The binder covers one face of an acyl carrier protein from Verrucomicrobiota, made up mainly of a helix and the loop that follows it. This surface combines small and hydrophobic side chains with several acidic ones. The binder is a helical miniprotein of 75 residues.

Target sequence: MNDKLLVIVNQVRANKALPLLPALESTDRLREDLGFESLDLAELTVRIEEEFGVDVFADGLVNTVGEIHDRLTGSRKG

Starting binder sequence: SESREEYERARRMIRIFENLLRNFDLSPDIASKIEELVAKLKDIVKKNEPDDLSEKEIKDLKDYIKAAKDTLYFN

In silico complex, binder last:
């Protein structure tokens, strides 16, 4: 799970010509630490749904990698 | 069935794209393109029952979803 999320985050970062990250931290903030703006967050949403089948913003916005991870591990498809 | 699978995928993607448009401040050009593609998805879904999509309609749903994703990926 964490390895797949890192790949996705780095896909979005590469599209912005940002350096790839070697790892994610639960406390990493999507905007402030990962450098994502609105378009990047939209892209992130769609890439995460494609990989995991979960819309991580369905129940409101989240701000950190840890919150995304919680939505992925606690989400129910249905 | 493939029809039901793509129908349900289209309904899920419509919901996701509409949430993105609500939650994130996308440029007018990008937002307009996503809205256009969502409208095309909705038209097909509205006209059909889940098991009744034609081969063309299944392909069109796949193509519109891909185009909407590509708008986000390659902008």
């Amino acid at each position: 799970m964490n390895d797949k999320l890192l790949v996705i985050v780095n896909q979005v970062r590469a599209n912005k010509a940002l350096p790839l990250l070697p790892a994610l931290e639960s406390t990493d903030r999507l905007r402030e630490d990962l450098g994502f703006e609105s378009l990047d967050l939209a892209e992130l949403t769609v890439r995460i749904e494609e990989e995991f089948g979960v819309d991580v913003f369905a129940d409101g916005l989240v701000n950190t990698v840890g919150e995304i991870h919680d939505r992925l591990t606690g989400s129910r498809k249905g | 069935s493939e029809s039901r699978e793509e129908y349900e995928r289209a309904r899920r993607m419509i919901r996701i794209f509409e949430n993105l448009l609500r939650n994130f401040d996308l440029s007018p050009d990008i937002a307009s393109k996503i809205e256009e593609l969502v409208a095309k998805l909705k038209d097909i879904v509205k006209k059909n029952e889940p098991d009744d999509l034609s081969e063309k309609e299944i392909k069109d749903l796949k193509d519109y979803i891909k185009a909407a994703k590509d708008t986000l990926y390659f902008n």

The effect of each mutation is inferred from structure prediction, so structures and outcomes alike are computed rather than measured. Mutations are always in the binder, and each variant is built on the current lead, initially the starting design.

The first variant is R12K, in helix 1, where the arginine forms a salt bridge with the target's Glu49. This mutation is predicted to yield a tighter binder, and the variant becomes the current lead. Lys12 keeps the salt bridge, lies against Glu49 and adds a hydrogen bond to the target's Gly53 backbone. Its slimmer charged tip may fit this spot more easily.

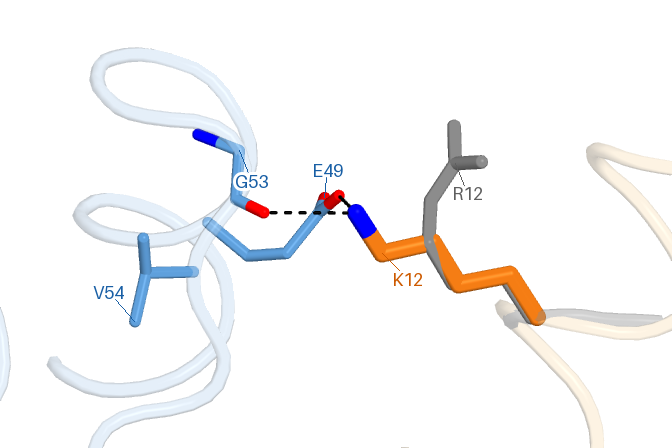
R12K beside target Glu49, Gly53 and Val54, with the old side chain gray, the new one orange and target residues blue. The close-ups each come from a single predicted structure, whose polar contacts are dashed; some don't hold up in repeat predictions, and the text doesn't count them.

N19D and L72I come together. Asn19, in helix 1, hydrogen-bonds to the backbone of target Phe57, while Leu72, in helix 3, rests on target Ala42 and Val46. Predicted binding is far weaker than the current lead's. The binder shifts, Ile72 moves to target Leu39, and Lys12 loses its contacts. Asp19 cannot donate the hydrogen bond and brings negative charge to an acidic surface, though either mutation could be responsible.

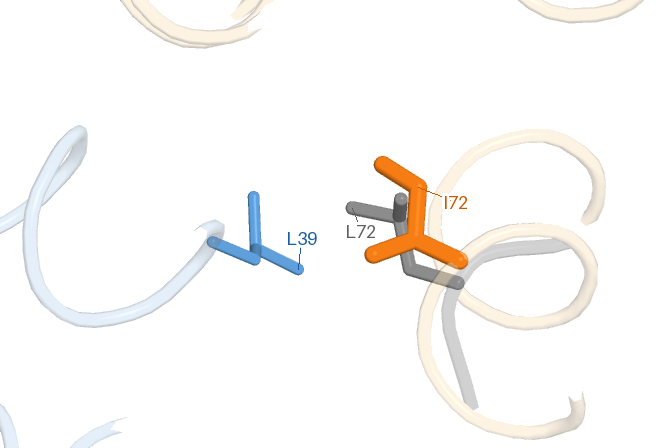
L72I near target Leu39, with the old binder overlaid on the new pose.

N19M alone replaces the same hydrogen-bonding asparagine. It makes the modelled binder hold the target much less well. Met19 settles on target Ala42, Thr45 and Val46 in a shifted pose, and the binder's Lys12 trades its partners for target Glu50, landing near the like-charged Arg47. Asn19's polar contact probably helps keep helix 1 in register.

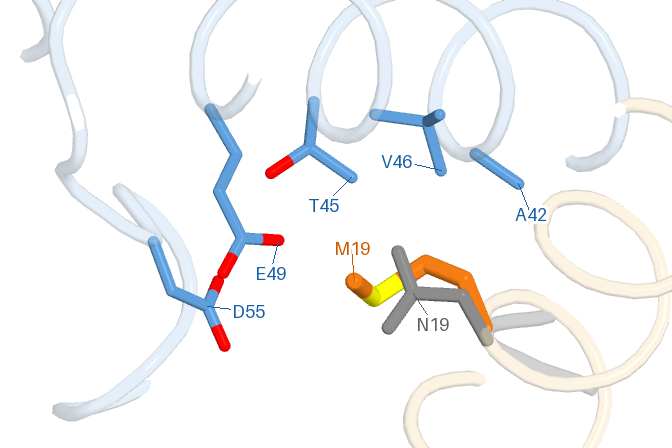
N19M among target Ala42, Thr45, Val46, Glu49 and Asp55, with the two models overlaid.

K69L changes a helix 3 lysine that lies on target Val46 and forms a salt bridge with Glu50. The expected result is a much looser binder. Leu69 still touches Val46, but the salt bridge is gone, and the binder's Lys12, Asp25 and Leu72 each lose a contact. Hydrophobic packing apparently cannot replace the charge pair.

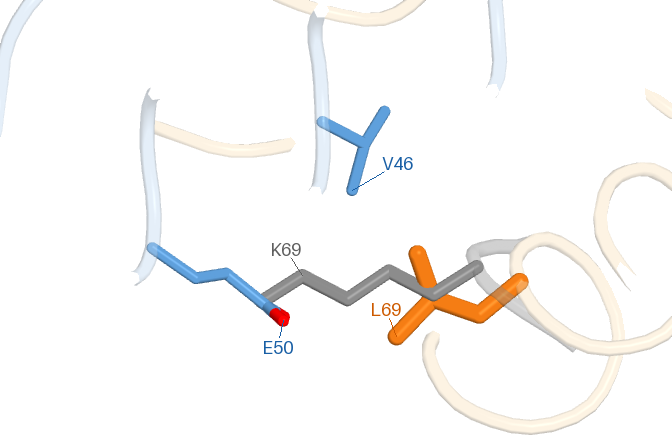
K69L beside target Val46 and Glu50.

The next variant combines I16L and D25S. Ile16, in helix 1, leans on target Glu49 and Asp55, and Asp25, in the following loop, makes a backbone hydrogen bond to target Ser38. Computed binding is better than that of the current lead, which this variant replaces. Leu16 additionally reaches target Thr45, which the binder's Leu20 lets go, and Asn19 now hydrogen-bonds to target Asp55. Ser25 only brushes Ser38. Leucine's shape or the removal of a negative charge could help, but the two are not separated here.

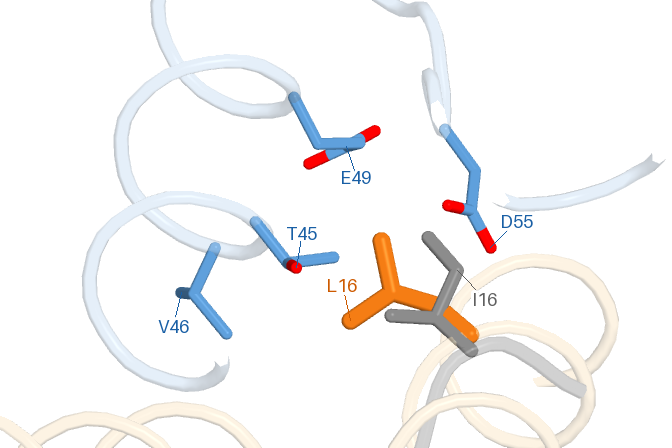
I16L with target Thr45, Val46, Glu49 and Asp55.

N23P alters the end of helix 1, where the asparagine sits against target Leu61. The mutation is predicted to make binding much worse. Pro23 still meets Leu61, and the binder's Leu16 loses target Thr45. So small a change in contacts explains little, though proline may strain the helix's last turn.

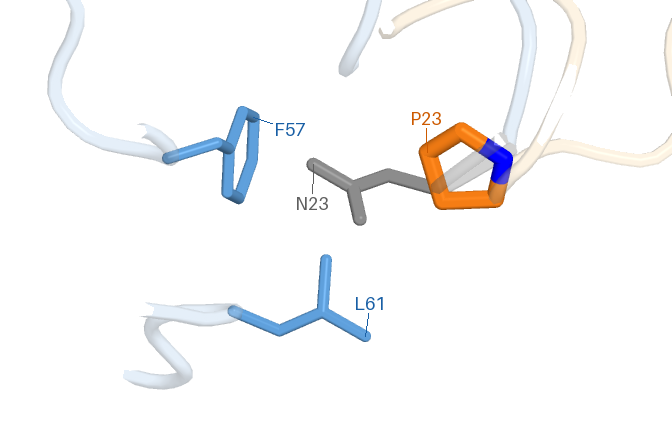
N23P near target Phe57 and Leu61.

K12R restores arginine where the lysine engages target Glu49 and the Gly53 backbone. In the model it yields a binder about equivalent to the current lead, which stays in place. Arg12 finds no stable partner, while the binder's Met13 moves against Glu49. Lysine's earlier advantage therefore seems to depend on the surrounding sequence.

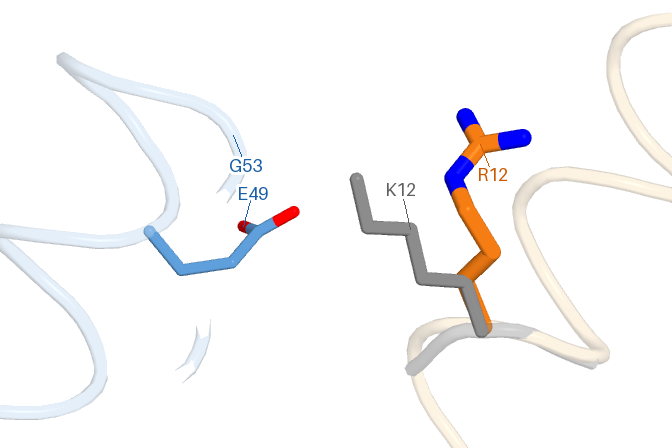
K12R beside target Glu49 and Gly53.

M13R and L72Y change a helix 1 methionine that grazes target Glu49 and the leucine covering target Ala42 and Val46. Predicted binding falls far below the current lead's. The binder cannot be placed reliably, so its new contacts are unknown. Tyrosine may be too large for this closely packed site, but the arginine could also contribute.

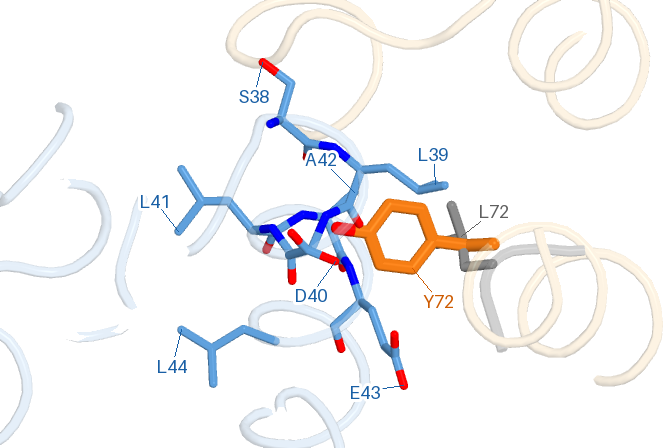
L72Y along target Ser38 to Leu44, with the variant overlaid on the earlier pose.

F24I is paired with Y73S. Phe24, in the loop after helix 1, nestles among target Ser38, Leu41, Ala42, Phe57 and Leu61. Tyr73, in helix 3, lies across target Glu43, Val46 and Arg47 and hydrogen-bonds to Glu50. Together the mutations make the computed binding much worse. Ile24 keeps the same neighbours, whereas Ser73 has only a backbone hydrogen bond to target Asn15. Losing the tyrosine's broad coverage is a plausible cause, although isoleucine may also fill its site less well.

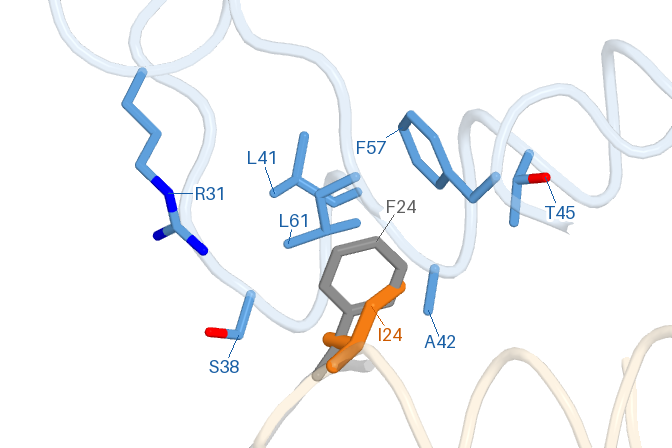
F24I surrounded by target Ser38, Leu41, Ala42, Phe57 and Leu61.

S25D and K69I replace the serine skimming target Ser38 and the lysine that contacts target Val46 and Glu50. The pair is predicted to yield a far looser binder. It docks differently, with Ile69 on target Ser38 and Ala42 and Asp25 lacking a lasting contact. This agrees with K69L in suggesting that the salt bridge matters, although the aspartate's share is unknown.

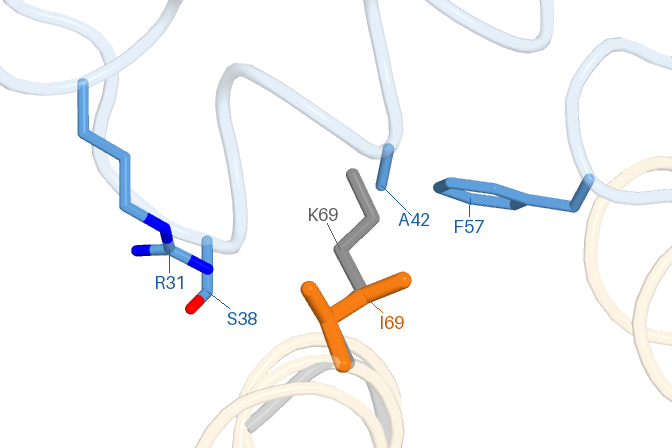
K69I near target Arg31, Ser38, Ala42 and Phe57, with the two models overlaid.

F24Y adds a hydroxyl to the ring that sits between the target's helix and its Phe57 and Leu61. Expected affinity is much lower than that of the current lead. Tyr24 keeps most of these neighbours but loses Phe57, and the binder's Asn19 releases target Asp55. The largely hydrophobic pocket probably accommodates a polar tip poorly.

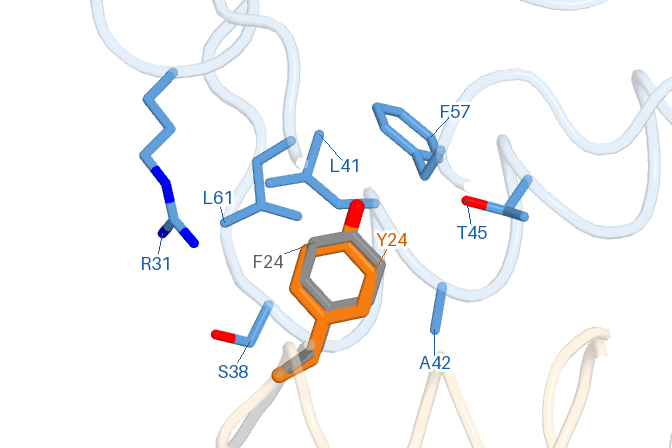
F24Y among target Ser38, Leu41, Ala42, Phe57 and Leu61.

N19L and F24L replace the asparagine bonded to target Asp55 and the phenylalanine in that pocket. They make the binder engage the target far less well in the prediction. No dependable pose emerges. Leucine can supply neither the hydrogen bond nor a flat aromatic ring, and either loss might be enough.

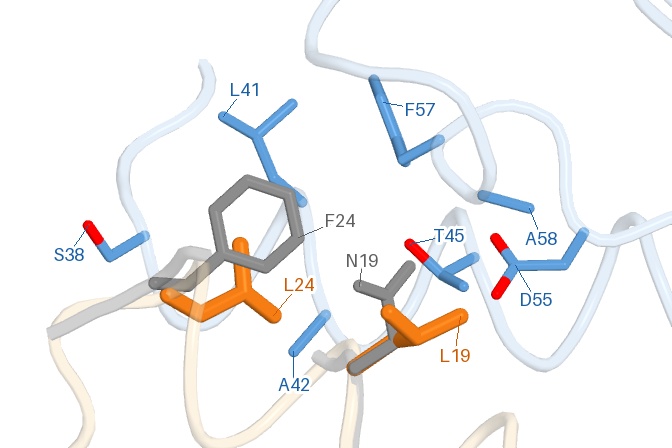
N19L and F24L near target Leu41, Ala42, Asp55 and Phe57, overlaid on the earlier pose.

L26H changes a loop leucine resting on target Leu39 and Ala42. It is predicted to yield a much weaker binder. The model no longer settles on a trustworthy arrangement of the two chains. These target side chains offer histidine no hydrogen-bond partner, so a nonpolar residue probably suits them better.

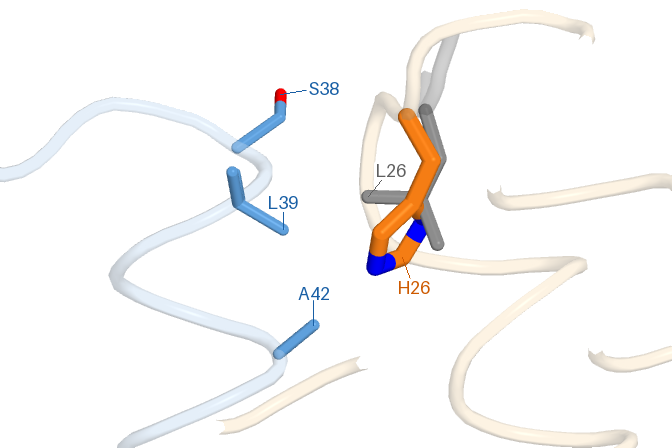
L26H by target Ser38, Leu39 and Ala42, overlaid on the earlier pose.

M13F and L16I alter the methionine at the edge of target Glu49 and the leucine spanning target Thr45, Glu49 and Asp55. Modelled binding is far poorer than the current lead's. Phe13 makes only glancing contact with target Val46 and Glu49, and Ile16 gives up Thr45 to the binder's Leu20. These modest changes do not explain the size of the drop or show which mutation causes it.

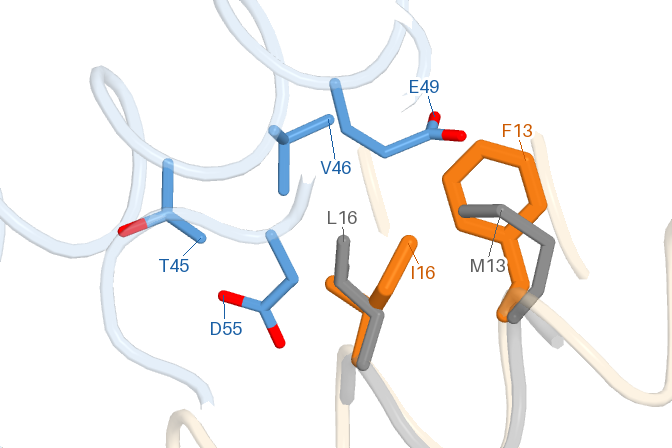
M13F and L16I beside target Thr45, Val46, Glu49 and Asp55.

M13L and L72I again involve the methionine near target Glu49 and the leucine on target Ala42 and Val46. They make the predicted binding worse. Leu13 remains peripheral, while Ile72 keeps Ala42 but exchanges Val46 for target Glu43. Giving up a hydrophobic partner for an acidic one may be the cost, though Leu13 could play a part.

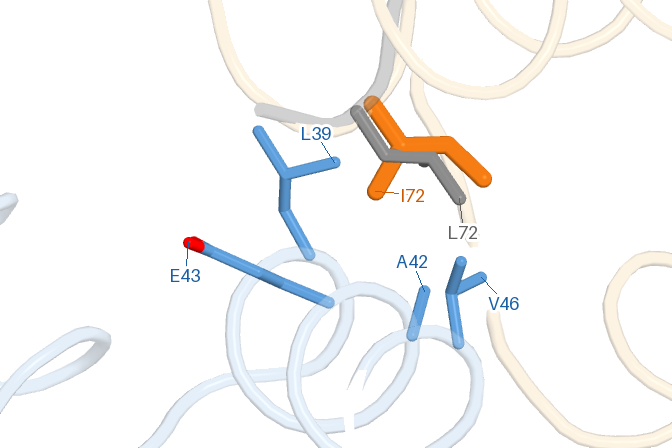
L72I with target Leu39, Ala42, Glu43 and Val46.

N19A and S25A replace the asparagine that hydrogen-bonds to target Asp55 and the serine just touching target Ser38. The computed result is a much looser binder. Ala25 stays near Ser38, Ala19 has no consistent partner, and the binder's Leu16 slips off target Thr45. Given N19M, the missing hydrogen bond is the likelier cause.

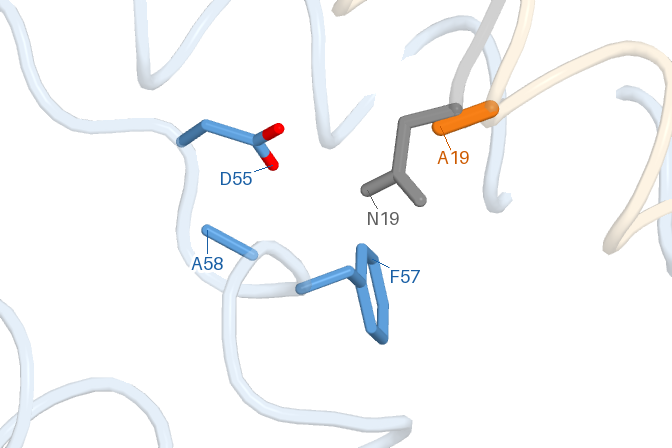
N19A near target Asp55, Phe57 and Ala58.

F24W and L26Y enlarge two loop residues, the phenylalanine reaching target Leu41, Phe57 and Leu61, and the leucine on target Leu39 and Ala42. Predicted affinity is far below that of the current lead. The binder's position becomes too uncertain to assign contacts. One or both larger rings may crowd the target's helix.

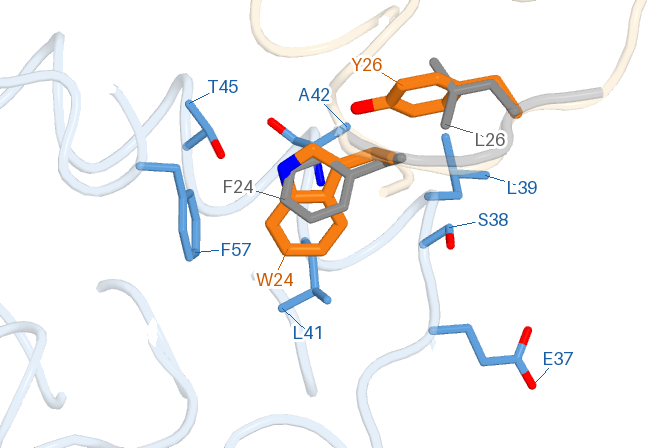
F24W and L26Y near target Ser38, Leu39, Leu41, Ala42 and Phe57, overlaid on the earlier pose.

L16V shortens the side chain lying on target Thr45, Glu49 and Asp55. It makes no appreciable difference to modelled binding, and the current lead is kept. Val16 only skims those residues and target Val46, which suggests that close packing here is not essential.

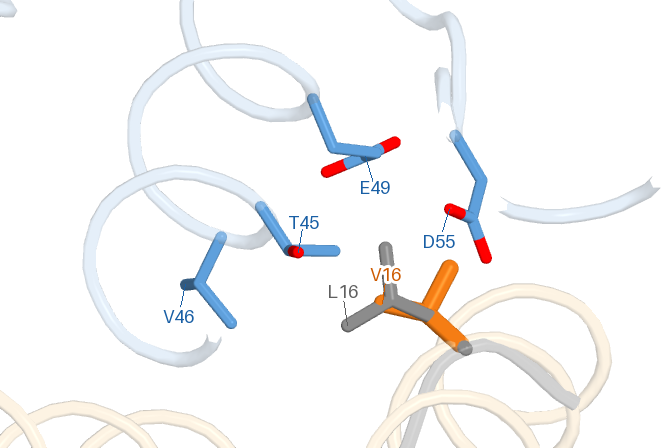
L16V beside target Thr45, Val46, Glu49 and Asp55.

The best design overall carries R12K, I16L and D25S. It has a confidently modelled interface and is predicted to bind better than the starting design.

Final binder sequence: SESREEYERARKMIRLFENLLRNFSLSPDIASKIEELVAKLKDIVKKNEPDDLSEKEIKDLKDYIKAAKDTLYFN

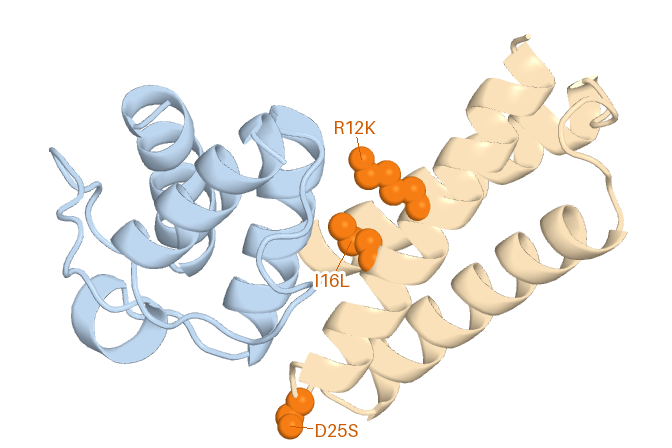
The final complex, with the target pale blue, the binder pale orange and the side chains that differ from the start as orange spheres.

Against this target, the predictions favor a hydrophobic centre bordered by well-placed polar contacts. In the binder's loop, they favor Phe24 in the pocket formed by target Ser38, Leu41, Ala42, Phe57 and Leu61, and Leu26 over target Leu39 and Ala42. In helix 3, Leu72 and Tyr73 cover the area around target Val46, though both are tested only in paired mutations.

At the acidic border, the predictions favor a positive charge at binder position 69, where lysine pairs with target Glu50, and asparagine at 19 to donate a hydrogen bond to the target's loop. The binder's Lys12 suits target Glu49 and Gly53, although arginine does about as well in the final background, and position 16 accepts leucine or valine.

The changes to avoid, by these predictions, are hydrophobic replacements for the binder's Asn19 or Lys69, polar rings at 24 or 26, and proline at 23.